Target, a bacterial ribbon-helix-helix domain-containing protein: MFQNPEKARFHKRSVSLHGHKTSVSLEKAFWDVLEESSQAQGISLSQLIKDVDEDRQGNLSSALRLYALAYVQK

Starting binder, a nanobody numbered sequentially along its chain: QVQLVETGGGLVQPGGSLRLSCTASGYDFDKFAMNWVRQAPGKGLEWLSGIVYSGDQSYYVDSVKGRFTISRDNAKNTLYLQMNSLQPDDTAVYFCARTKLLPTGKIRMYWGQGTQVTVSS

A model of the two together, with the target as the first chain:
Amino acid sequence: MFQNPEKARFHKRSVSLHGHKTSVSLEKAFWDVLEESSQAQGISLSQLIKDVDEDRQGNLSSALRLYALAYVQK
Amino acid sequence: QVQLVETGGGLVQPGGSLRLSCTASGYDFDKFAMNWVRQAPGKGLEWLSGIVYSGDQSYYVDSVKGRFTISRDNAKNTLYLQMNSLQPDDTAVYFCARTKLLPTGKIRMYWGQGTQVTVSS
């Protein structure tokens, strides 16, 4: 699943949350999973990140990694 | 009922090592990815590492790469975290966590009571 070395590289993206820009750094493998999940749900990646941010119990990057791992094990 | 029990924490000097264990019950451990997270005093949860159900692939936050190793033994329903080169900033309560994606698209997280790791001279 996350076997490609390129997928372990960190990618930094700026995300708008409630009118505030926030920088998020995740491995490419996690970004790929988040994009897949947003497409499967018919929502934008930005909207998925907002939904995860709403329910998080830690920093956003941690919540997004927890989400991505849960998604691939569905 | 899902139960996760963390053990192996303690007091260690900078540069030291600890091995954490997490024993799982109440669900099919070998069907789920597992995670280690920690919470330092006054801070939110920080995801450290995750491992897929088979154990074939693991991931780490950058700050622990090369120092921490996640592993699992599905026959014993046990998750491990080997922590080397520990530093004072690693001081926290460590939790193992299972997550479940709900039909609503939200995440439910199951975690244990945690085990305290203190890195101090």
């Amino acid at each position: 699943m996350f076997q490609n070395p390129e997928k372990a590289r960190f990618h930094k993206r700026s995300v708008s949350l409630h009118g505030h820009k926030t920088s998020v750094s995740l491995e490419k493998a996690f970004w790929d999973v988040l994009e897949e999940s947003s497409q499967a749900q018919g929502i934008s990646l930005s909207q998925l990140i907002k939904d995860v941010d709403e329910d998080r119990q830690g920093n956003l990057s941690s919540a997004l990694r927890l989400y991505a791992l849960a998604y691939v094990q569905k | 009922q899902v139960q996760l029990v963390e053990t192996g924490g303690g007091l260690v000097q900078p540069g030291g090592s600890l091995r954490l264990s997490c024993t799982a019950s109440g669900y099919d451990f070998d069907k789920f990815a597992m995670n280690w997270v920690r919470q330092a005093p006054g801070k939110g949860l920080e995801w450290l590492s995750g491992i897929v159900y088979s154990g074939d692939q693991s991931y780490y936050v950058d700050s622990v790469k090369g120092r921490f190793t996640i592993s699992r033994d599905n026959a014993k329903n046990t998750l491990y975290l080997q922590m080397n080169s520990l530093q004072p900033d690693d001081t926290a309560v460590y939790f193992c966590a299972r997550t479940k994606l709900l039909p609503t698209g939200k995440i439910r997280m199951y975690w244990g009571q945690g085990t305290q790791v203190t890195v101090s001279s």

The site was mostly helical. There the target offered nonpolar and aromatic side chains such as F30, L48, L66, Y67, L69 and Y71, alongside polar Q41 and Q73, acidic D51 and D55, and basic K74. Every structure and binding effect described here was computed, not measured. Each trial applied one or more swaps to the parent, the best design up to that point.

## Trial 1: V52L

With V52L in CDR2, the predicted hold on the target was firmer than the parent's. The starting design had no reliable pose, whereas the variant settled with L52 against target Q73. Leucine's extra carbon may have supplied useful reach. The swap was kept.

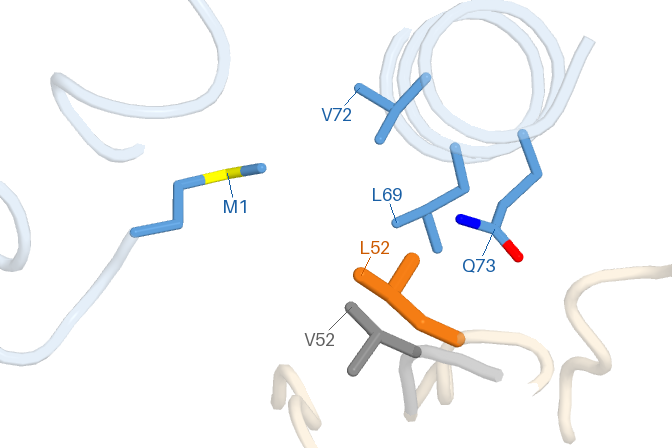
V52L, with the old side chain gray, the new one orange, and target M1, L69, V72 and Q73 blue. Throughout, dashed lines are the polar contacts of just the one model drawn; the text goes by what most predictions agree on, which may be fewer bonds.

## Trial 2: S54D and L101W

Together, S54D and L101W improved predicted affinity. Position 54 in CDR2 made no lasting contact either way. In CDR3, W101 retained leucine's contacts with target Y67, A70, Y71 and K74 and added Q41, while the binder's G105 backbone gained a hydrogen bond to target Y67. The broad indole ring plausibly suited this partly aromatic surface, though neither swap was tested alone. Both were carried forward.

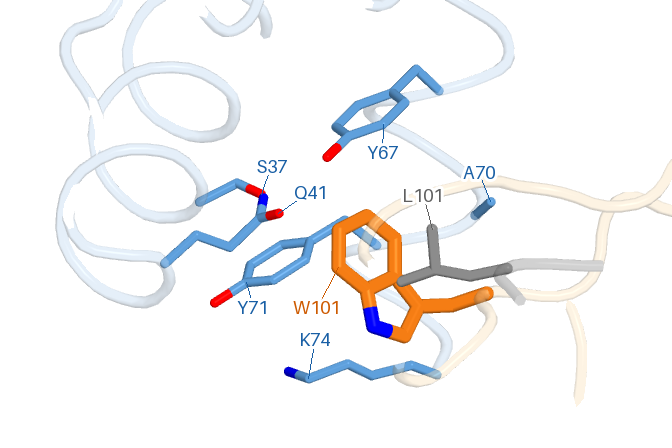
L101W beside target Q41, Y67, A70, Y71 and K74.

## Trial 3: N35G

N35G in CDR1 seemed to diminish modelled affinity greatly. N35 had rested against target L66, and with glycine no dependable pose emerged. Removing the side chain may have left a gap or loosened the nanobody's own structure. The parent stayed.

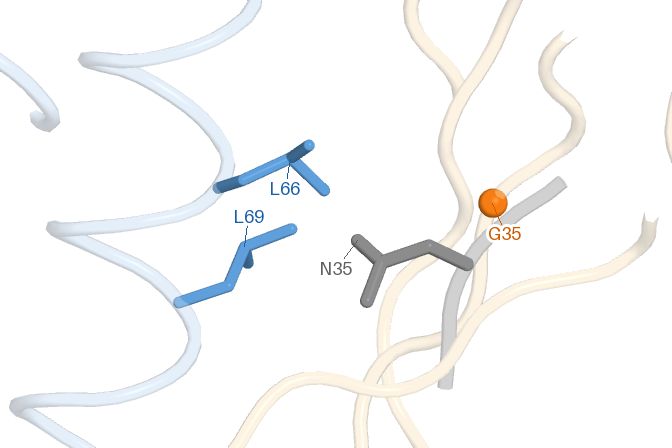
N35G near target L66 and L69.

## Trial 4: I107L

Computationally, the binder carrying I107L bound far less favorably than the parent. In CDR3, I107 had lain against target L66 and Y67, but the variant could not be placed reliably. The two side chains match in size and are similarly nonpolar, so the position of the branch probably mattered. I107 was retained.

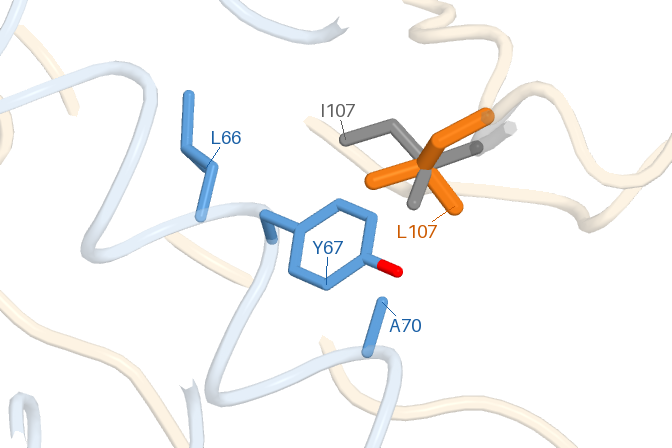
I107L beside target L66, Y67 and A70.

## Trial 5: N35R, Y59R and K106D

With N35R, Y59R and K106D, the predicted hold was far looser. In the parent, N35 met target L66, Y59 covered target M1, F2, F30 and L69, and K106 formed a salt bridge with target D55. The variant had no convincing pose and was dropped. Charges beside nonpolar patches and an acid facing another acid could each have contributed.

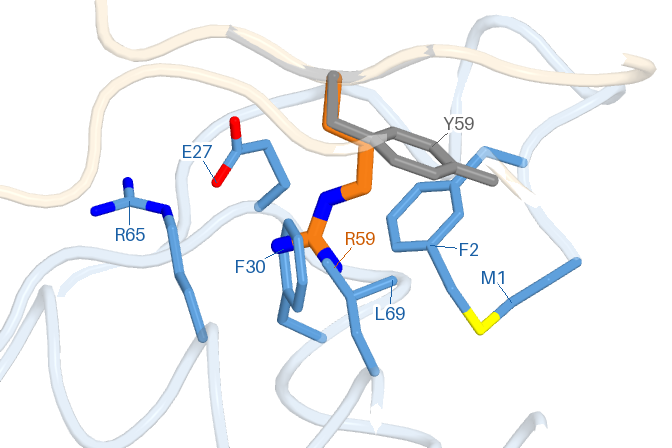
Y59R, overlaid on the parent's pose, near target M1, F2, F30 and L69.

## Trial 6: L52V

The reversal L52V brought a decline in predicted affinity. Leucine had sat against target Q73, while the shorter valine only grazed Q73 and L69. This agreed with the idea from trial 1 that reach helped here, and L52 remained.

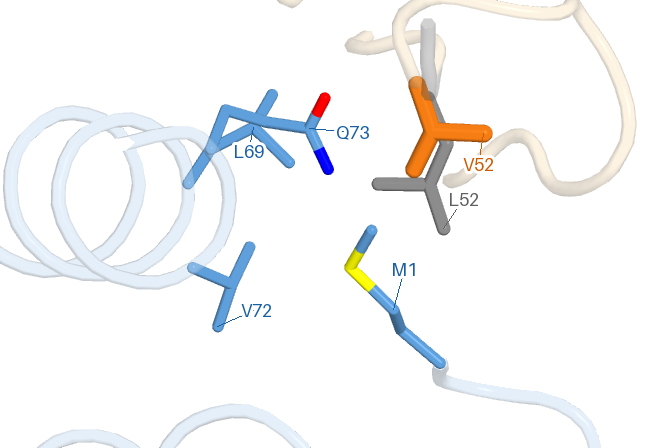
L52V near target L69, V72 and Q73.

## Trial 7: G105T

G105T in CDR3 appeared to enhance computed affinity. Glycine had offered a backbone hydrogen bond to target Y67. Threonine instead contacted target L48 and D51 and hydrogen-bonded to D51, its methyl and hydroxyl groups apparently suiting that mixed patch. The binder's T104 backbone also gained bonds to target Q41 and Y67, although binder Y59 lost target M1. This variant became the parent.

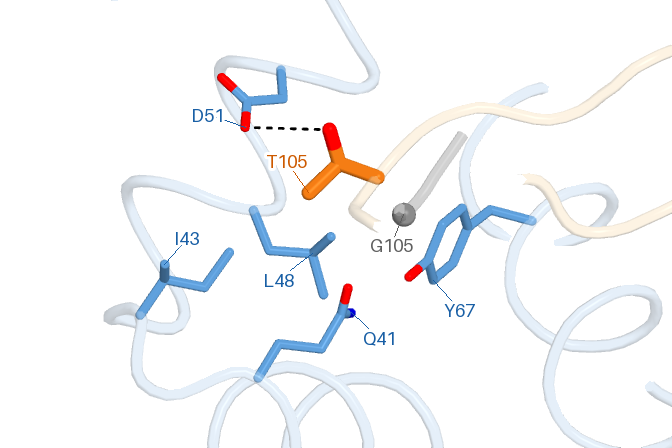
G105T among target Q41, L48, D51 and Y67.

## Trial 8: D56N

The binder carrying D56N in CDR2 was modelled to bind comparably to the parent. Neither side chain engaged the target consistently, which may explain why removing the charge mattered little. Binder Y59 picked up target A29 without evident benefit, and the swap was not kept.

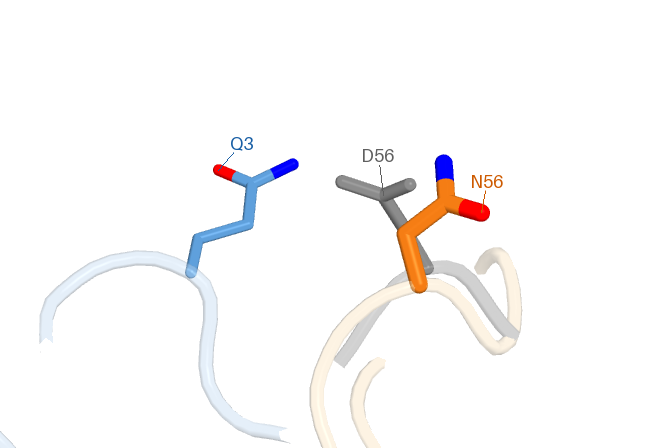
D56N with target Q3.

## Trial 9: A33M, D56L and T105R

A33M, D56L and T105R gave a much looser predicted hold. M33 added target L69 to its Q73 contact, L56 found no steady partner, and R105 spread across target Q41, I43, L48 and D51, forming a salt bridge with the last. However, binder T104 lost both backbone hydrogen bonds to target Q41 and Y67. The added bulk may have displaced the loop, costing more than the new contacts repaid. All three were discarded.

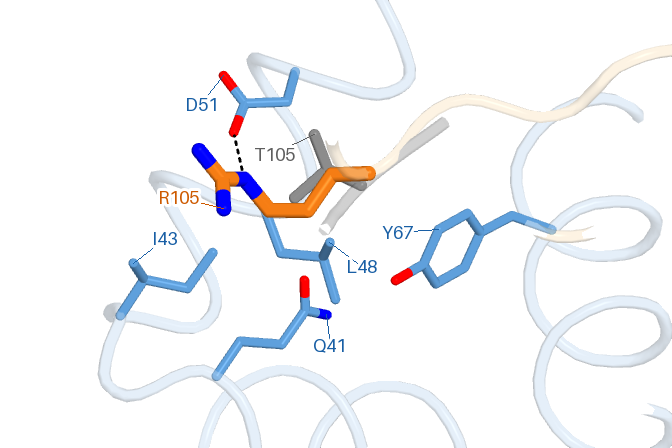
T105R among target Q41, I43, L48 and D51.

## Trial 10: F32N, T104Q and I107W

Predicted affinity fell steeply with F32N, T104Q and I107W. Position 32 still only brushed target Q73, and W107 still met target L66 and Y67. Q104 kept the backbone bond to target Q41 but lost the one to Y67. Target Q41 also gained a bond from the binder's T105 backbone, while losing its packing with binder positions 101 and 104. Crowding in CDR3 was one possible cause. The parent stood.

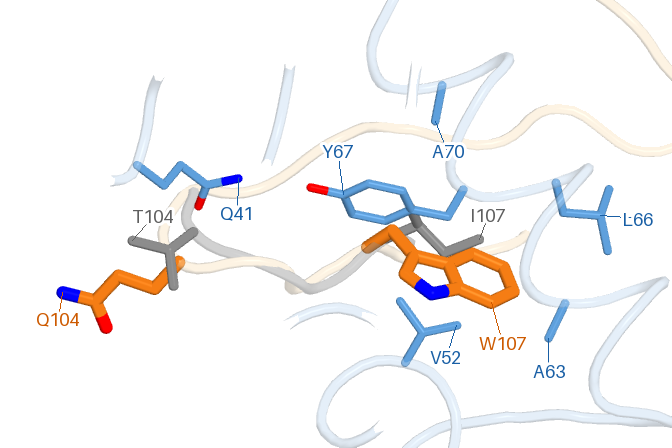
I107W and T104Q near target Q41, L66 and Y67.

## Trial 11: T99A, W101L and K106R

T99A, W101L and K106R seemed to leave predicted affinity intact. A99 made only light contact. L101 gave up target Q41, K74 and a hydrogen bond to Y67, while R106 formed a salt bridge with target D55, which this parent's lysine only skimmed. Elsewhere, binder A33, L52 and Y53 lost contacts with target Q73, as binder K31, F32 and A33 gained target K74, Q73 and L69, respectively. Gains and losses may have cancelled, and the parent was unchanged.

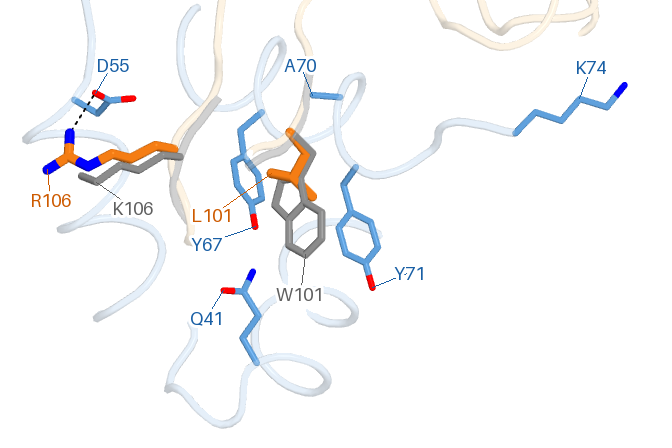
W101L and K106R with target Q41, D55, Y67, Y71 and K74.

## Trial 12: T99W

Computationally, the T99W variant bound far less favorably than the parent. In CDR3, T99 had lightly touched target L66 and A70. Tryptophan left no trustworthy pose, suggesting that light contact did not mean spare room. It was rejected.

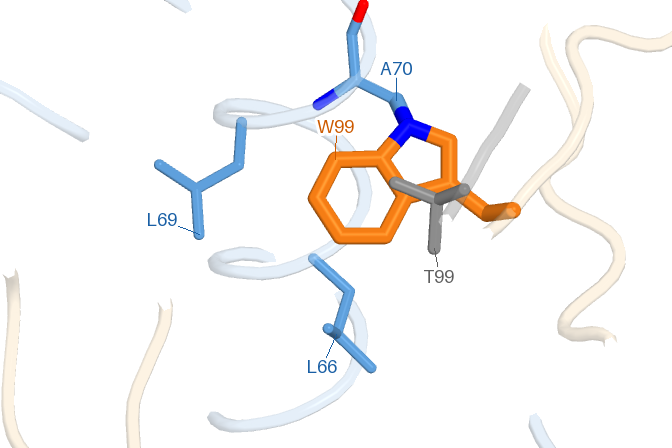
T99W beside target L66, L69 and A70.

## Trial 13: T99Y

T99Y made the predicted hold far looser. Another aromatic ring facing target L66 and A70 again left the complex without a settled pose, strengthening the inference that space was tight. T99 stayed.

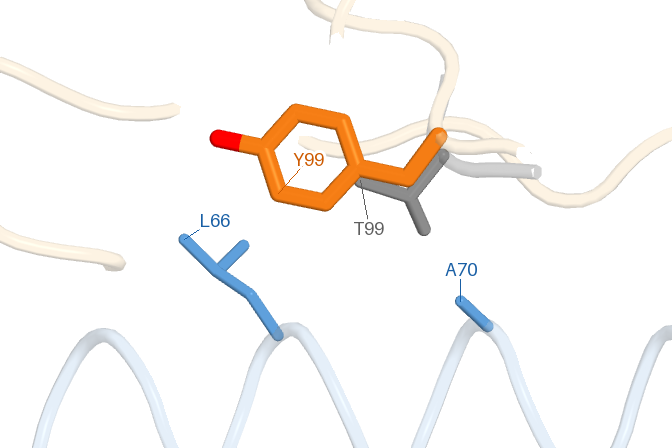
T99Y beside target L66 and A70.

## Trial 14: Q57R, T99A and T104G

Q57R, T99A and T104G raised predicted affinity above the parent's. In CDR2, R57 lost a faint contact with target M1. A99 nestled against target L66, and G104 preserved the backbone bonds to target Q41 and Y67. Binder A33 gained a backbone bond to target Q73, while positions 101 and 104 stopped packing against target Q41. Smaller CDR3 side chains may have allowed closer seating, but no swap was isolated. All three were kept.

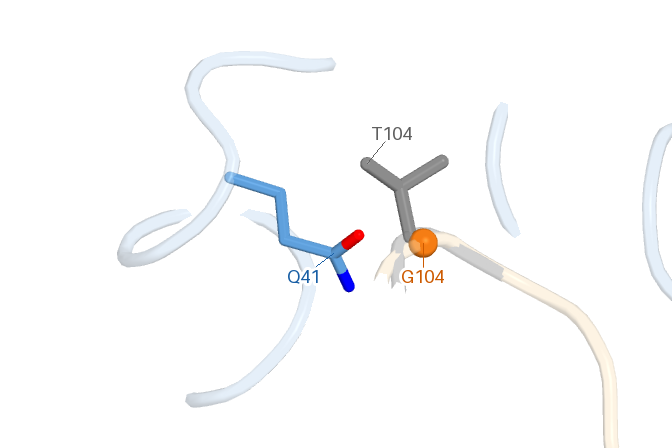
T104G beside target Q41.

## Trial 15: Y59F

In the model, the Y59F variant bound about as well as the parent. This CDR2 ring stayed on target F30 and exchanged target A29 for L69. The hydroxyl thus appeared dispensable on this nonpolar patch, but the swap was not adopted.

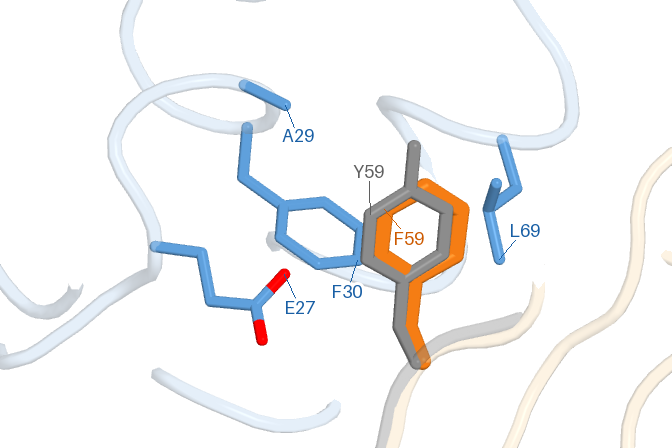
Y59F near target A29, F30 and L69.

## Trial 16: K31H, A33G and I107R

With K31H, A33G and I107R, the expected hold was much looser, and no reliable pose remained. K31 had grazed target Q73, A33 had both touched and hydrogen-bonded to it, and I107 had covered target L66 and Y67. Burying arginine's charge there was a plausible penalty, as was glycine's flexibility in CDR1. None was carried forward.

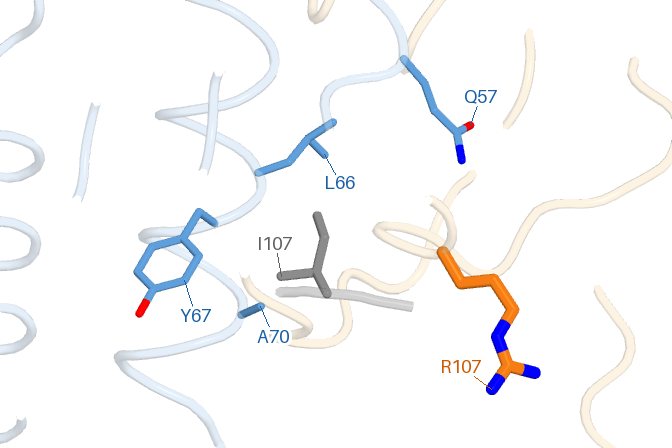
I107R, overlaid on the parent's pose, near target L66, Y67 and A70.

## Trial 17: N35W

N35W caused a large decline in predicted affinity and was discarded. Asparagine had contacted target L66, whereas tryptophan yielded no credible pose. Given the glycine and arginine variants, this position seemed to need a close fit that neither shrinking nor enlarging preserved.

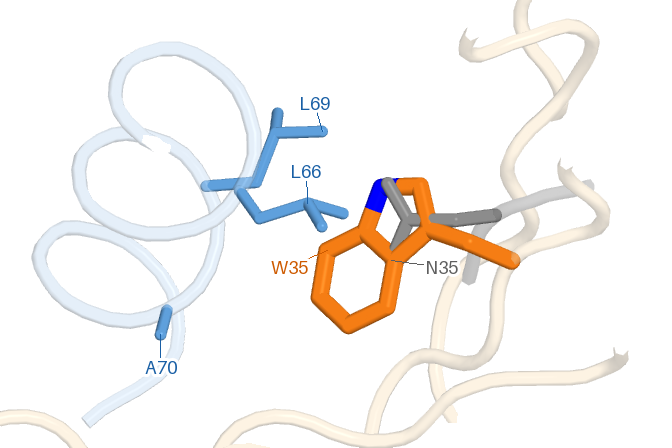
N35W near target L66, L69 and A70.

## Trial 18: K31D, W101L and K106R

K31D, W101L and K106R appeared to diminish computed affinity. D31 gained packing and a backbone hydrogen bond with target K74, but L101 lost that residue and the bond to target Y67. R106 touched target D55 without the parent's salt bridge, although binder I107 added a backbone bond there. Binder A33, L52 and Y53 again lost contacts with target Q73, and new ones from F32 to target Q73 and Y53 to target K74 apparently did not compensate. The parent was retained.

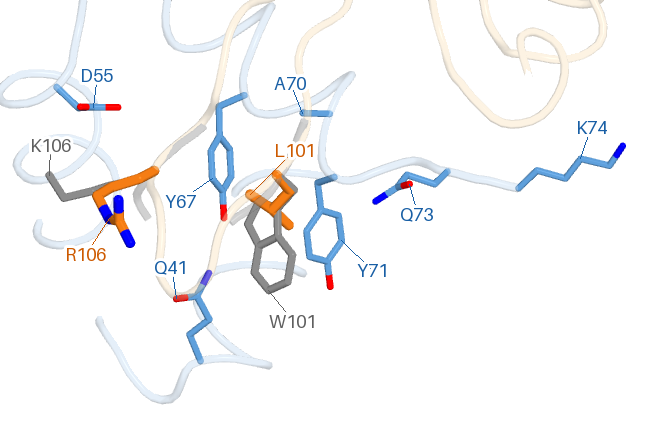
W101L and K106R with target D55, Y67, Y71, Q73 and K74.

## The final design

The best design overall came from trial 14: QVQLVETGGGLVQPGGSLRLSCTASGYDFDKFAMNWVRQAPGKGLEWLSGILYDGDRSYYVDSVKGRFTISRDNAKNTLYLQMNSLQPDDTAVYFCARAKWLPGTKIRMYWGQGTQVTVSS

It carried V52L, S54D, Q57R, T99A, L101W, T104G and G105T. Its interface was confidently modelled, and it was predicted to bind far better than the start.

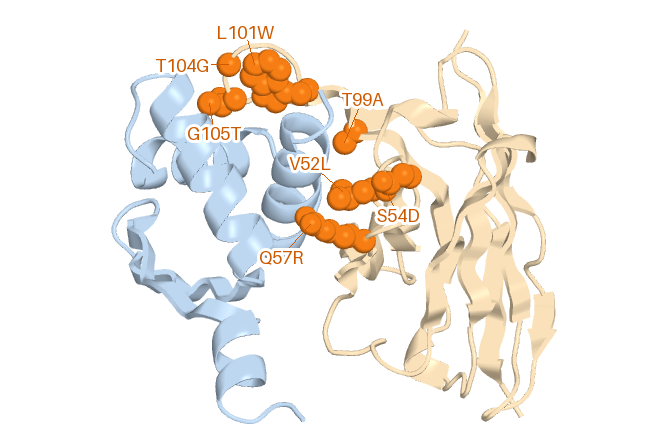
The final complex, with the target pale blue, the binder pale orange and the changed side chains as orange spheres.

The predictions favored a close fit around target L66 and Y67, with asparagine at binder position 35, isoleucine at 107 and a small residue at 99. They also favored designs with tryptophan at 101 across target Y67, A70, Y71 and K74, a backbone at 104 bonded to target Q41 and Y67, and a compact hydrogen-bonding threonine at 105 beside target D51. A positive side chain at 106 complemented target D55.

Outside CDR3, the favored design met target Q73 with leucine at 52 and the backbones of A33 and Y53. It covered target F30 with an aromatic ring at 59 and with framework W47, which was never varied. The predictions argued against aromatic bulk at 99, resizing 35, reshaping 107, and combinations that put charge on nonpolar patches or bought extra contacts at the expense of CDR3's backbone hydrogen bonds.